The target was the bacterial UPF0251 protein E4H31_02380, or possibly one domain of it, and the binder was a minibinder of 92 residues.

Target sequence: MARPPKCRAVSALPNVTYYKPAGIPLRLIKEVVLPVEGLEALRLKDVEGLEQTECSIRMGISRPTFQRVLYRARKTVAEALTSGMALKIEGGVFVLSGSQPQENGVETETVGTQEKDAE

Starting binder sequence: MIIIEFDKNGNPTAFVRDDKTGKTAYGIIEKVNIYMDVDSAGDPPEFRVNFTLRRGKLVKVFSVAISEKEYRRLKRLLKKYGVSYTLFIFLN

Predicted structure:
């Protein structure tokens, strides 16, 4: 049974959040989205070379969840490269992990409310 | 649509709406990346703005396409609120 969704921990904000084929205007290029947590999974596993258990611990998610995130991230990048697409890094609700691995009840109770309620 | 203002603690915040999808994001501005795509054939440049926004410990990256006019207005807003940005230029 799946546990409630958790925020993924990400050790640093990406410096660059958009990639495109050179020499082709954006209006002519299809775009795929790589979620921020997918980029982190790639960094931990494929750049840093950590085993899956350590990666999942650092991101504050289960190993099966990490495997799905990594698989989707690898596929997204491969699609962008093989089909000449722009790669946009976007989305996700994640925690910067400089001091904590995940948001376990530390976040305020902004219970799916609209930001406008705060005035 | 992009609205920038200080919150009660003096932090610059952004409310951002992608007018094509209706999706929105709000938070304290942690980073602004602006991507300018220049076509050597003389077509108008295209712009994308990526906001990294924080609410408490939660961070979200949100991207919107904007016009050149909106880009000029955004630069003035960022300067007014003391928010730095990085401009990336793609030359085609």
């Amino acid at each position: 049974m799946a546990r409630p969704p958790k925020c993924r921990a990400v050790s640093a904000l990406p410096n660059v959040t958009y990639y495109k084929p050179a020499g082709i205007p954006l209006r002519l290029i299809k775009e795929v989205v790589l979620p921020v947590e997918g980029l982190e999974a790639l960094r931990l596993k494929d750049v840093e070379g950590l085993e899956q258990t350590e990666c999942s611990i650092r991101m504050g998610i289960s190993r099966p969840t990490f495997q799905r995130v990594l698989y989707r991230a690898r596929k997204t990048v491969a699609e962008a490269l093989t089909s000449g697409m722009a790669l946009k890094i976007e989305g996700g609700v994640f925690v910067l992990s400089g001091s904590q691995p995940q948001e376990n009840g530390v976040e305020t109770e902004t219970v799916g409310t609209q930001e406008k309620d705060a005035e | 649509m992009i609205i920038i203002e200080f919150d009660k603690n003096g932090n610059p915040t952004a409310f951002v709406r992608d007018d094509k999808t209706g999706k929105t994001a709000y938070g304290i501005i942690e980073k602004v990346n602006i991507y300018m795509d220049v076509d050597s054939a003389g077509d108008p440049p295209e712009f994308r703005v990526n906001f990294t926004l924080r609410r408490g410990k939660l961070v979200k990256v949100f991207s919107v396409a904007i016009s050149e006019k909106e880009y000029r207005r955004l630069k003035r807003l960022l300067k007014k609120y003391g928010v730095s940005y990085t401009l990336f230029i793609f030359l085609n």

The site centered on two stretches of the target. One ran from L13 to R27, mostly as loop, offering exposed backbone, the ring of Y18 and the positive charges of K20 and R27. The other, K88 to L96, mixed charged and hydrophobic residues on two strands and the loop between them. The binder met both mainly with its own strands.

All structures and binding outcomes here were computed, not measured. Each design was compared with the parent sequence, meaning the best one up to that point, and all mutations were in the binder.

F90D was predicted to be very harmful. The phenylalanine had rested against target Y18 and K20, and with aspartate there the binder could not be placed reliably. A small, charged side chain was probably a poor substitute for that broad nonpolar surface.

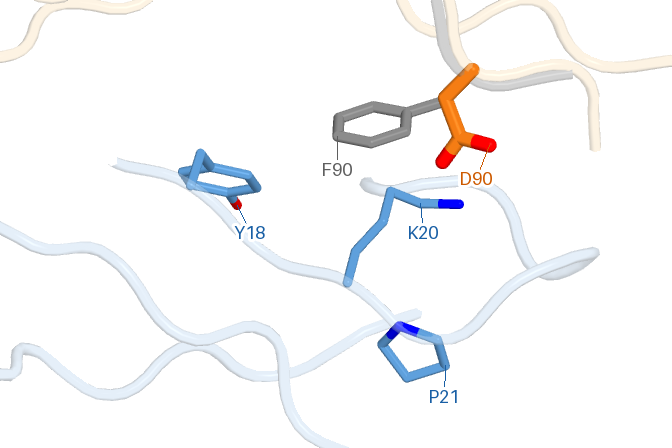
F90D overlaid on the parent's pose near target Y18, K20 and P21, with the old side chain gray, the new one orange and target residues blue. Only one of the repeated predictions is pictured each time, with dashes for its possible hydrogen bonds; the description keeps to bonds found in a majority of the models.

D43E came out ahead in the prediction and entered the parent sequence. Aspartate had formed a salt bridge with target R27, whereas the longer glutamate only grazed it. The binder also shifted, and its L58 left target C7. These contacts did not explain the gain.

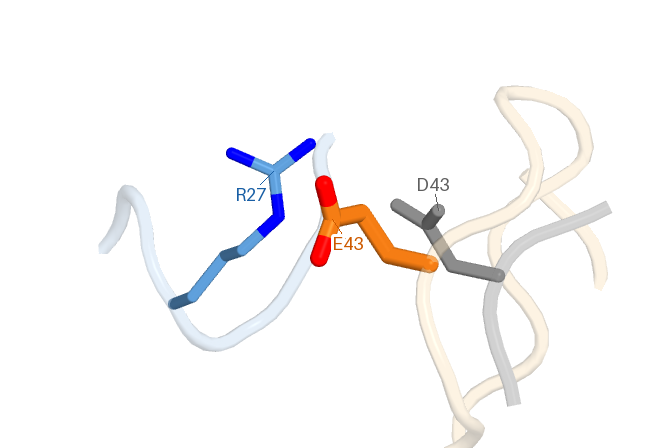
D43E beside target R27.

Y35L was expected to reduce affinity. Tyrosine had hydrogen-bonded to both the backbone and side chain of target T17 while leaning on Y18. Leucine kept only the Y18 contact, and in the altered pose binder R48 lost touch with that ring. The position seemed to need a polar group as well as bulk.

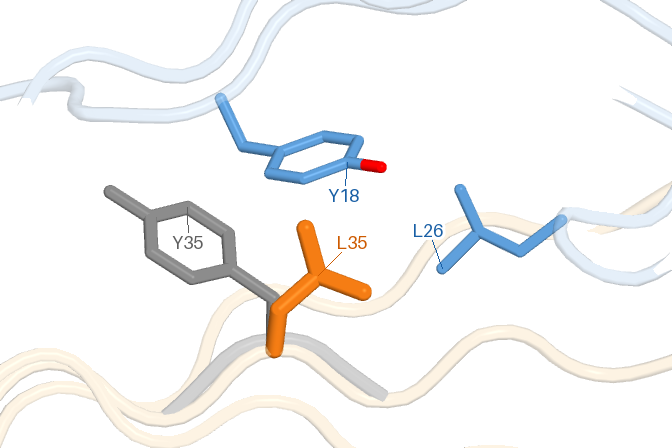
Y35L with target Y18 and L26.

V59Y was predicted to be very helpful and was carried forward. Like valine, tyrosine contacted target F94 and L96 and made a backbone hydrogen bond with F94, but it also reached target L13. The larger side chain probably covered this hydrophobic patch more fully, although the binder moved and other contacts changed too.

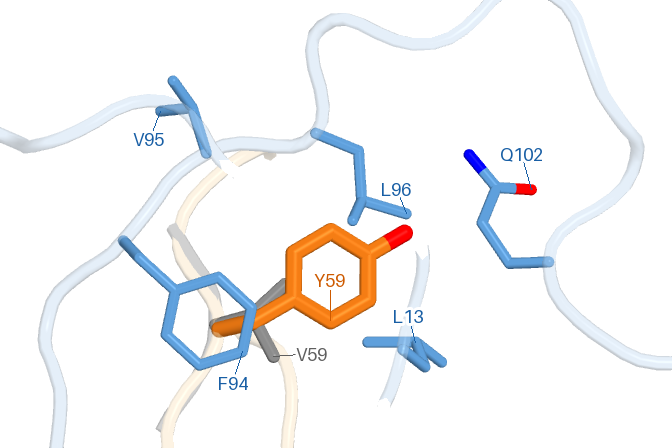
V59Y among target L13, F94, V95 and L96.

E46D came out behind in the prediction. Glutamate had lain along target R27 and hydrogen-bonded to its backbone. Aspartate traded this for a salt bridge with R27 and contact with target L26, while a shift brought binder R48 near the similarly charged target K88. Reaching the backbone may have mattered more than adding a charge pair.

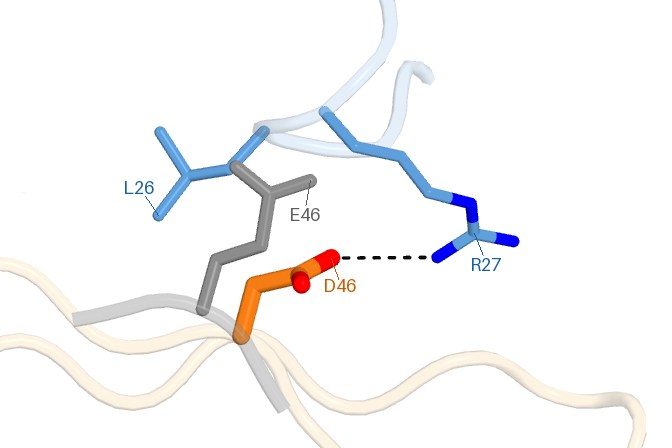
E46D next to target L26 and R27.

V61Y/Y85K was expected to reduce affinity greatly, and gave no dependable bound arrangement. Binder V61 had nestled among target V36, E90 and F94, its backbone bonded to G91, while binder Y85 had only brushed target E119. Crowding by the new tyrosine was plausible, but the two mutations' effects could not be separated.

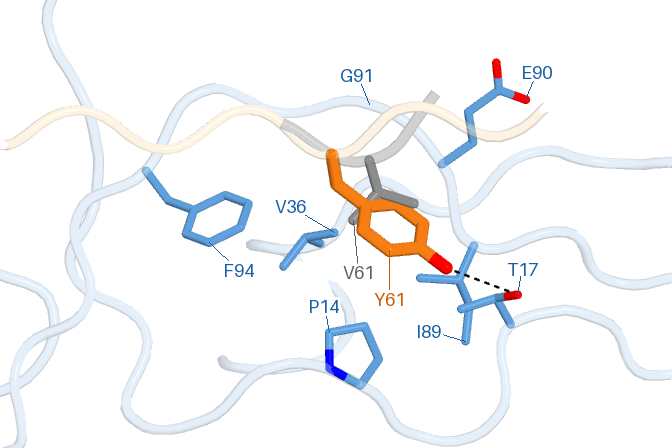
V61Y with target residues including V36, E90, G91 and F94.

Y59F was predicted to be harmless, with no advantage, so tyrosine stayed. Phenylalanine preserved the contacts with target L13, F94 and L96, along with the backbone bond. This suggested that the ring supplied the earlier benefit and the hydroxyl was optional.

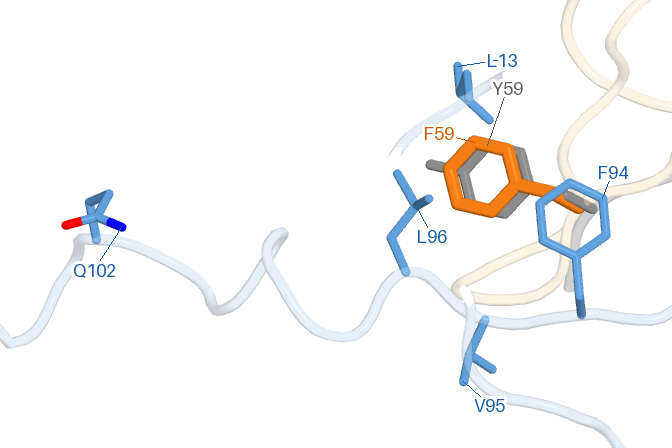
Y59F among target L13, F94, V95 and L96.

K23R/N50S was expected to enhance affinity, and both mutations joined the parent sequence. Arginine formed a salt bridge with target E90, where lysine had made no lasting contact. Serine kept a hydrogen bond to the side chain of target T17 but gave up asparagine's packing and backbone bond there. The binder also resettled, bringing its F88 against target V16. Neither mutation could be credited alone.

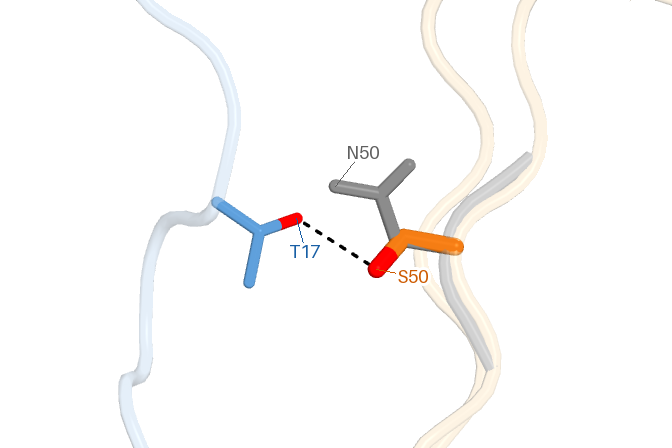
N50S beside target T17.

V61H came out far behind in the prediction. Histidine retained valine's contacts with target V36, E90, F94 and G91 and added P14, so no lost contact accounted for the drop. One possibility was that a bulky, polar ring was costly to bury in a space suited to a compact hydrocarbon.

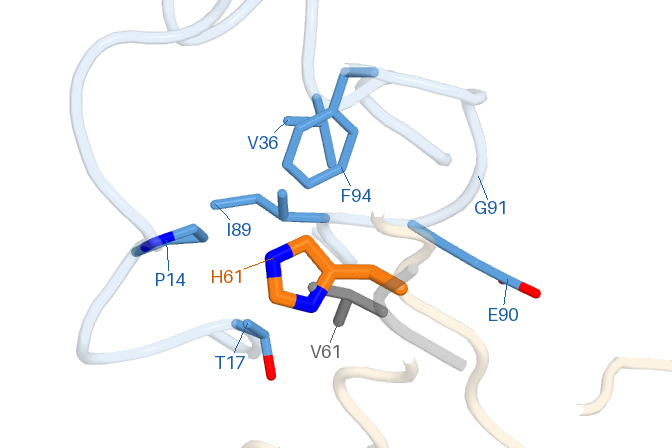
V61H surrounded by target P14, V36, E90, G91 and F94.

N92V was predicted to be harmful. Asparagine had sat against the target loop from G23 to P25, hydrogen-bonding to K20 and to the backbone of G23 and I24. Valine still touched G23 and P25, but its side chain could make none of those bonds, a likely reason for the decline.

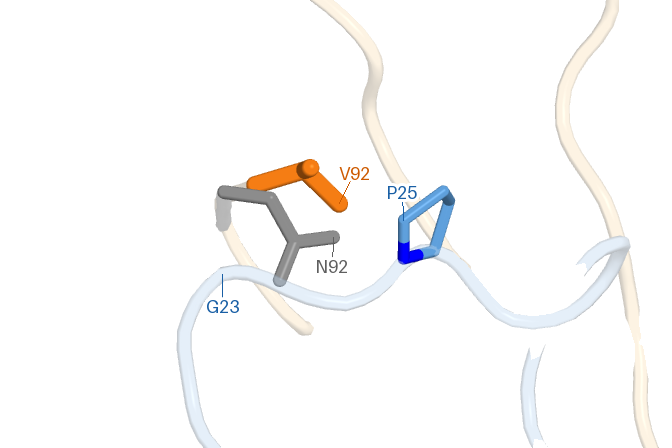
N92V near target G23 and P25.

D37E/R55Y came out behind in the prediction. Glutamate preserved aspartate's salt bridge with target K20 and its bond to the L26 backbone, and also touched P25. Nearby, however, binder D39 lost target P25 and R27, and binder E46 lost its bond to the R27 backbone. The extra length may have disturbed these neighbors. Position 55 had no stable target contact either way, though an indirect effect remained possible.

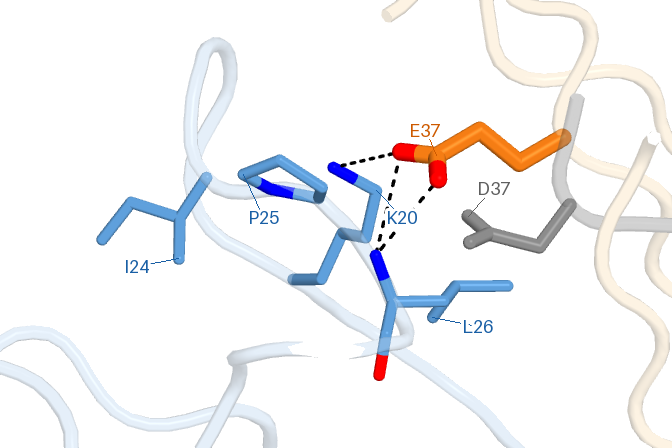
D37E with target K20, I24, P25 and L26.

T21D/V61I was expected to leave affinity about unchanged, and was not kept. Position 21 remained without a regular partner, while isoleucine held valine's contacts and extended to target P14 and T17. A slightly larger aliphatic residue apparently fitted at 61, where both designs with a ring had fared badly.

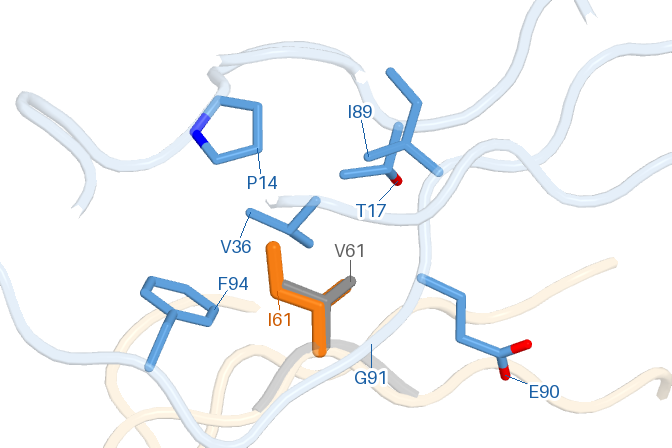
V61I among target P14, T17, V36, E90 and F94.

R55L/N92F was predicted to be harmful. Position 55 again made no lasting contact, and phenylalanine at 92 touched only target G23, losing asparagine's hydrogen bonds and its contacts with I24 and P25. Although the mutations were paired, the result agreed with N92V in suggesting that this target loop preferred a polar partner.

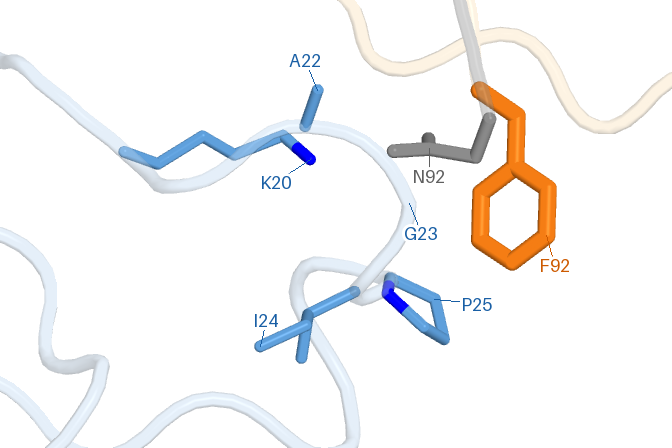
N92F beside target K20 and A22 through P25.

L58F came out level in the prediction, and leucine stayed. Both residues contacted target C7 and V93. In a shifted pose, phenylalanine and binder K57 also reached target V95, but the added contact brought no evident benefit.

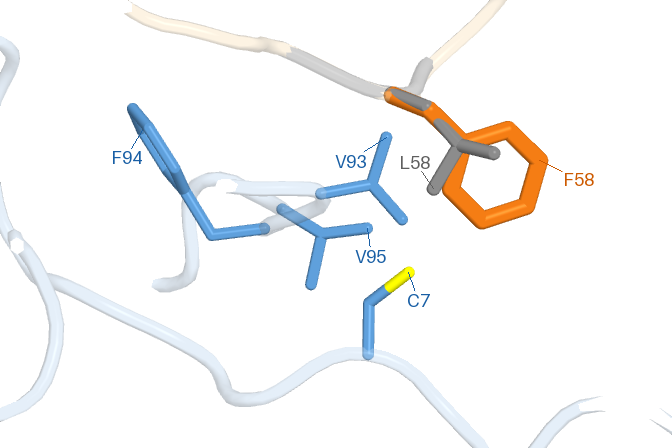
L58F with target C7, V93, F94 and V95.

K60Q was predicted to be harmless and was not adopted. Lysine had only skimmed target G91 through F94, and glutamine did much the same, so the positive charge seemed to contribute little.

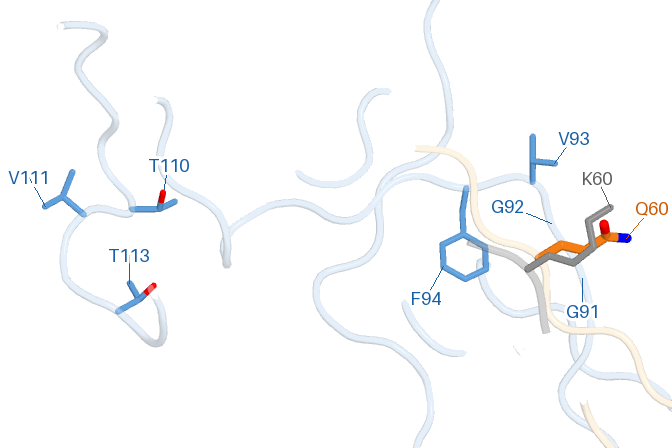
K60Q near target G91, G92, V93 and F94.

D37F was expected to reduce affinity. The ring lay against target Y18, K20 and L26, but aspartate's salt bridge with K20 and bond to the L26 backbone were gone. Binder F90 also lost Y18 and K20. The new ring appeared to compete for a surface that was already covered, while giving up useful polar bonds.

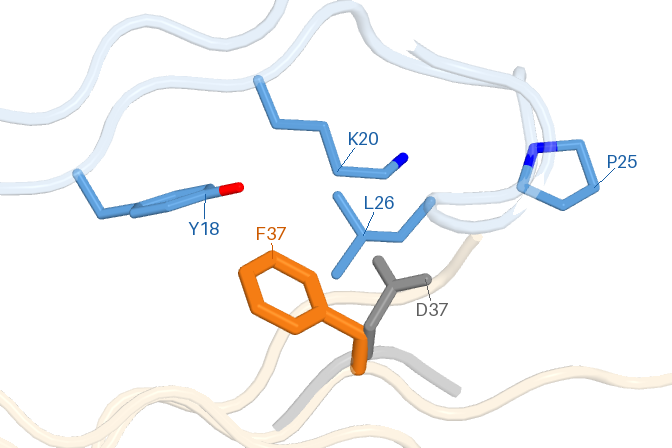
D37F with target Y18, K20, P25 and L26.

S50N/F62N came out far behind in the prediction, with no trustworthy placement on the target. Serine had hydrogen-bonded to target T17, and F62 had made only glancing contact with target E90, so the contacts explained little. Earlier parent sequences had tolerated N50, hinting that F62 might support the binder's own fold, but F62N was never tested alone.

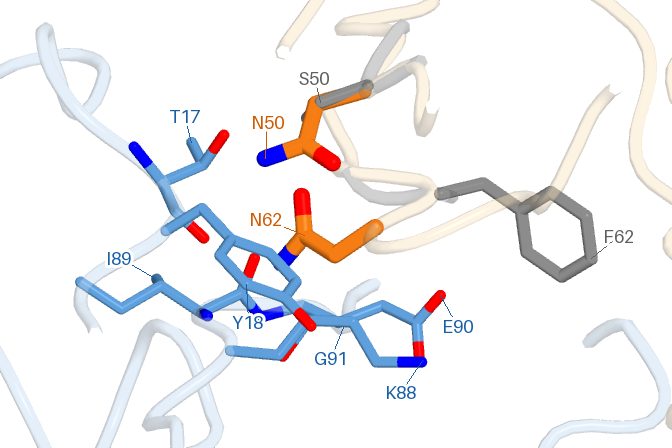
S50N/F62N overlaid on the parent's pose near target T17, Y18 and K88 through G91.

R23H/K57S was predicted to be harmless, and the parent sequence stood. Histidine lost arginine's salt bridge with target E90, while serine, like lysine, stayed at the fringe of target F94 and V95. The bridge therefore looked dispensable, at least in this pairing.

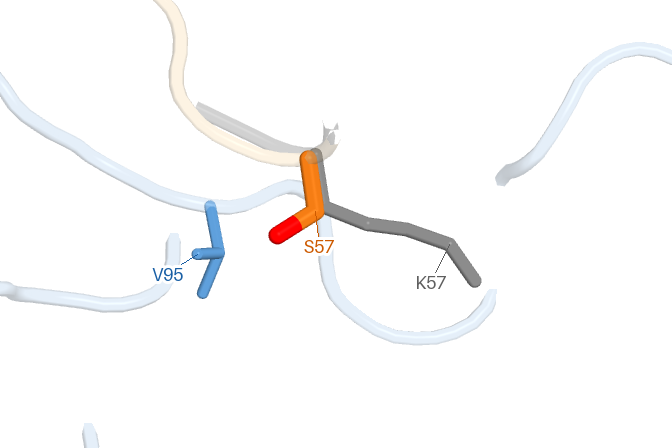
K57S beside target V95.

T21R was expected to make little difference to affinity and was left out. Threonine had no consistent target contact. Arginine formed a salt bridge with target E90 but also approached target K88, so attraction and repulsion may have canceled.

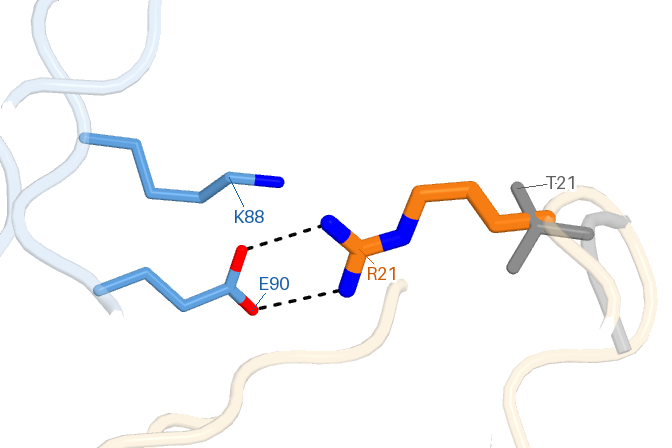
T21R near target K88 and E90.

The best design overall carried K23R/D43E/N50S/V59Y. It came out far ahead of the starting sequence in the prediction, and its interface was modeled with confidence.

Final binder sequence: MIIIEFDKNGNPTAFVRDDKTGRTAYGIIEKVNIYMDVDSAGEPPEFRVSFTLRRGKLYKVFSVAISEKEYRRLKRLLKKYGVSYTLFIFLN

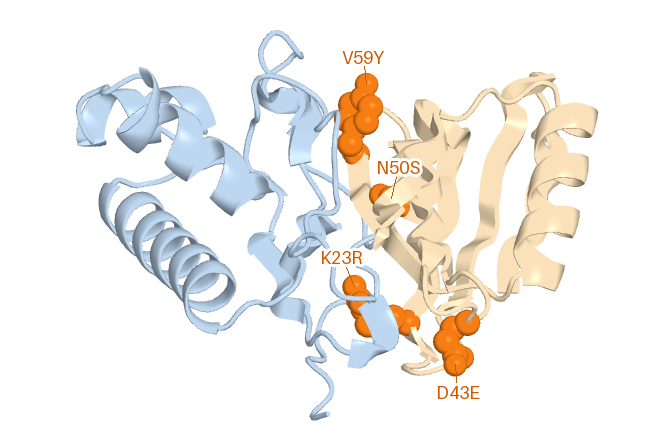
The final complex, with the target pale blue, the binder pale orange and side chains that differ from the start as orange spheres.

Taken together, the predictions favored well-fitted hydrophobic residues along the binder strand that made backbone bonds to target G91 and F94. Position 59 did best with an aromatic ring, tyrosine or phenylalanine, spanning target L13, F94 and L96. Position 61 suited valine or isoleucine, and 58 accepted leucine or phenylalanine.

Along target T17 to R27, they favored aromatic cover combined with well-placed polar groups. That meant binder F90 over target Y18 and K20, binder Y35 bonding to target T17, binder D37 pairing with target K20, and binder E46 and N92 reaching the target backbone. Binder E43 and the R23/S50 pair were also preferred, for less clear reasons.

The predictions argued against a polar ring at binder position 61, aspartate at 90 or 46, and purely nonpolar replacements at 35, 37 or 92, and they suggested caution in replacing F62. An extra contact or salt bridge was not enough by itself to improve predicted affinity, especially when it cost a hydrogen bond to the target's backbone.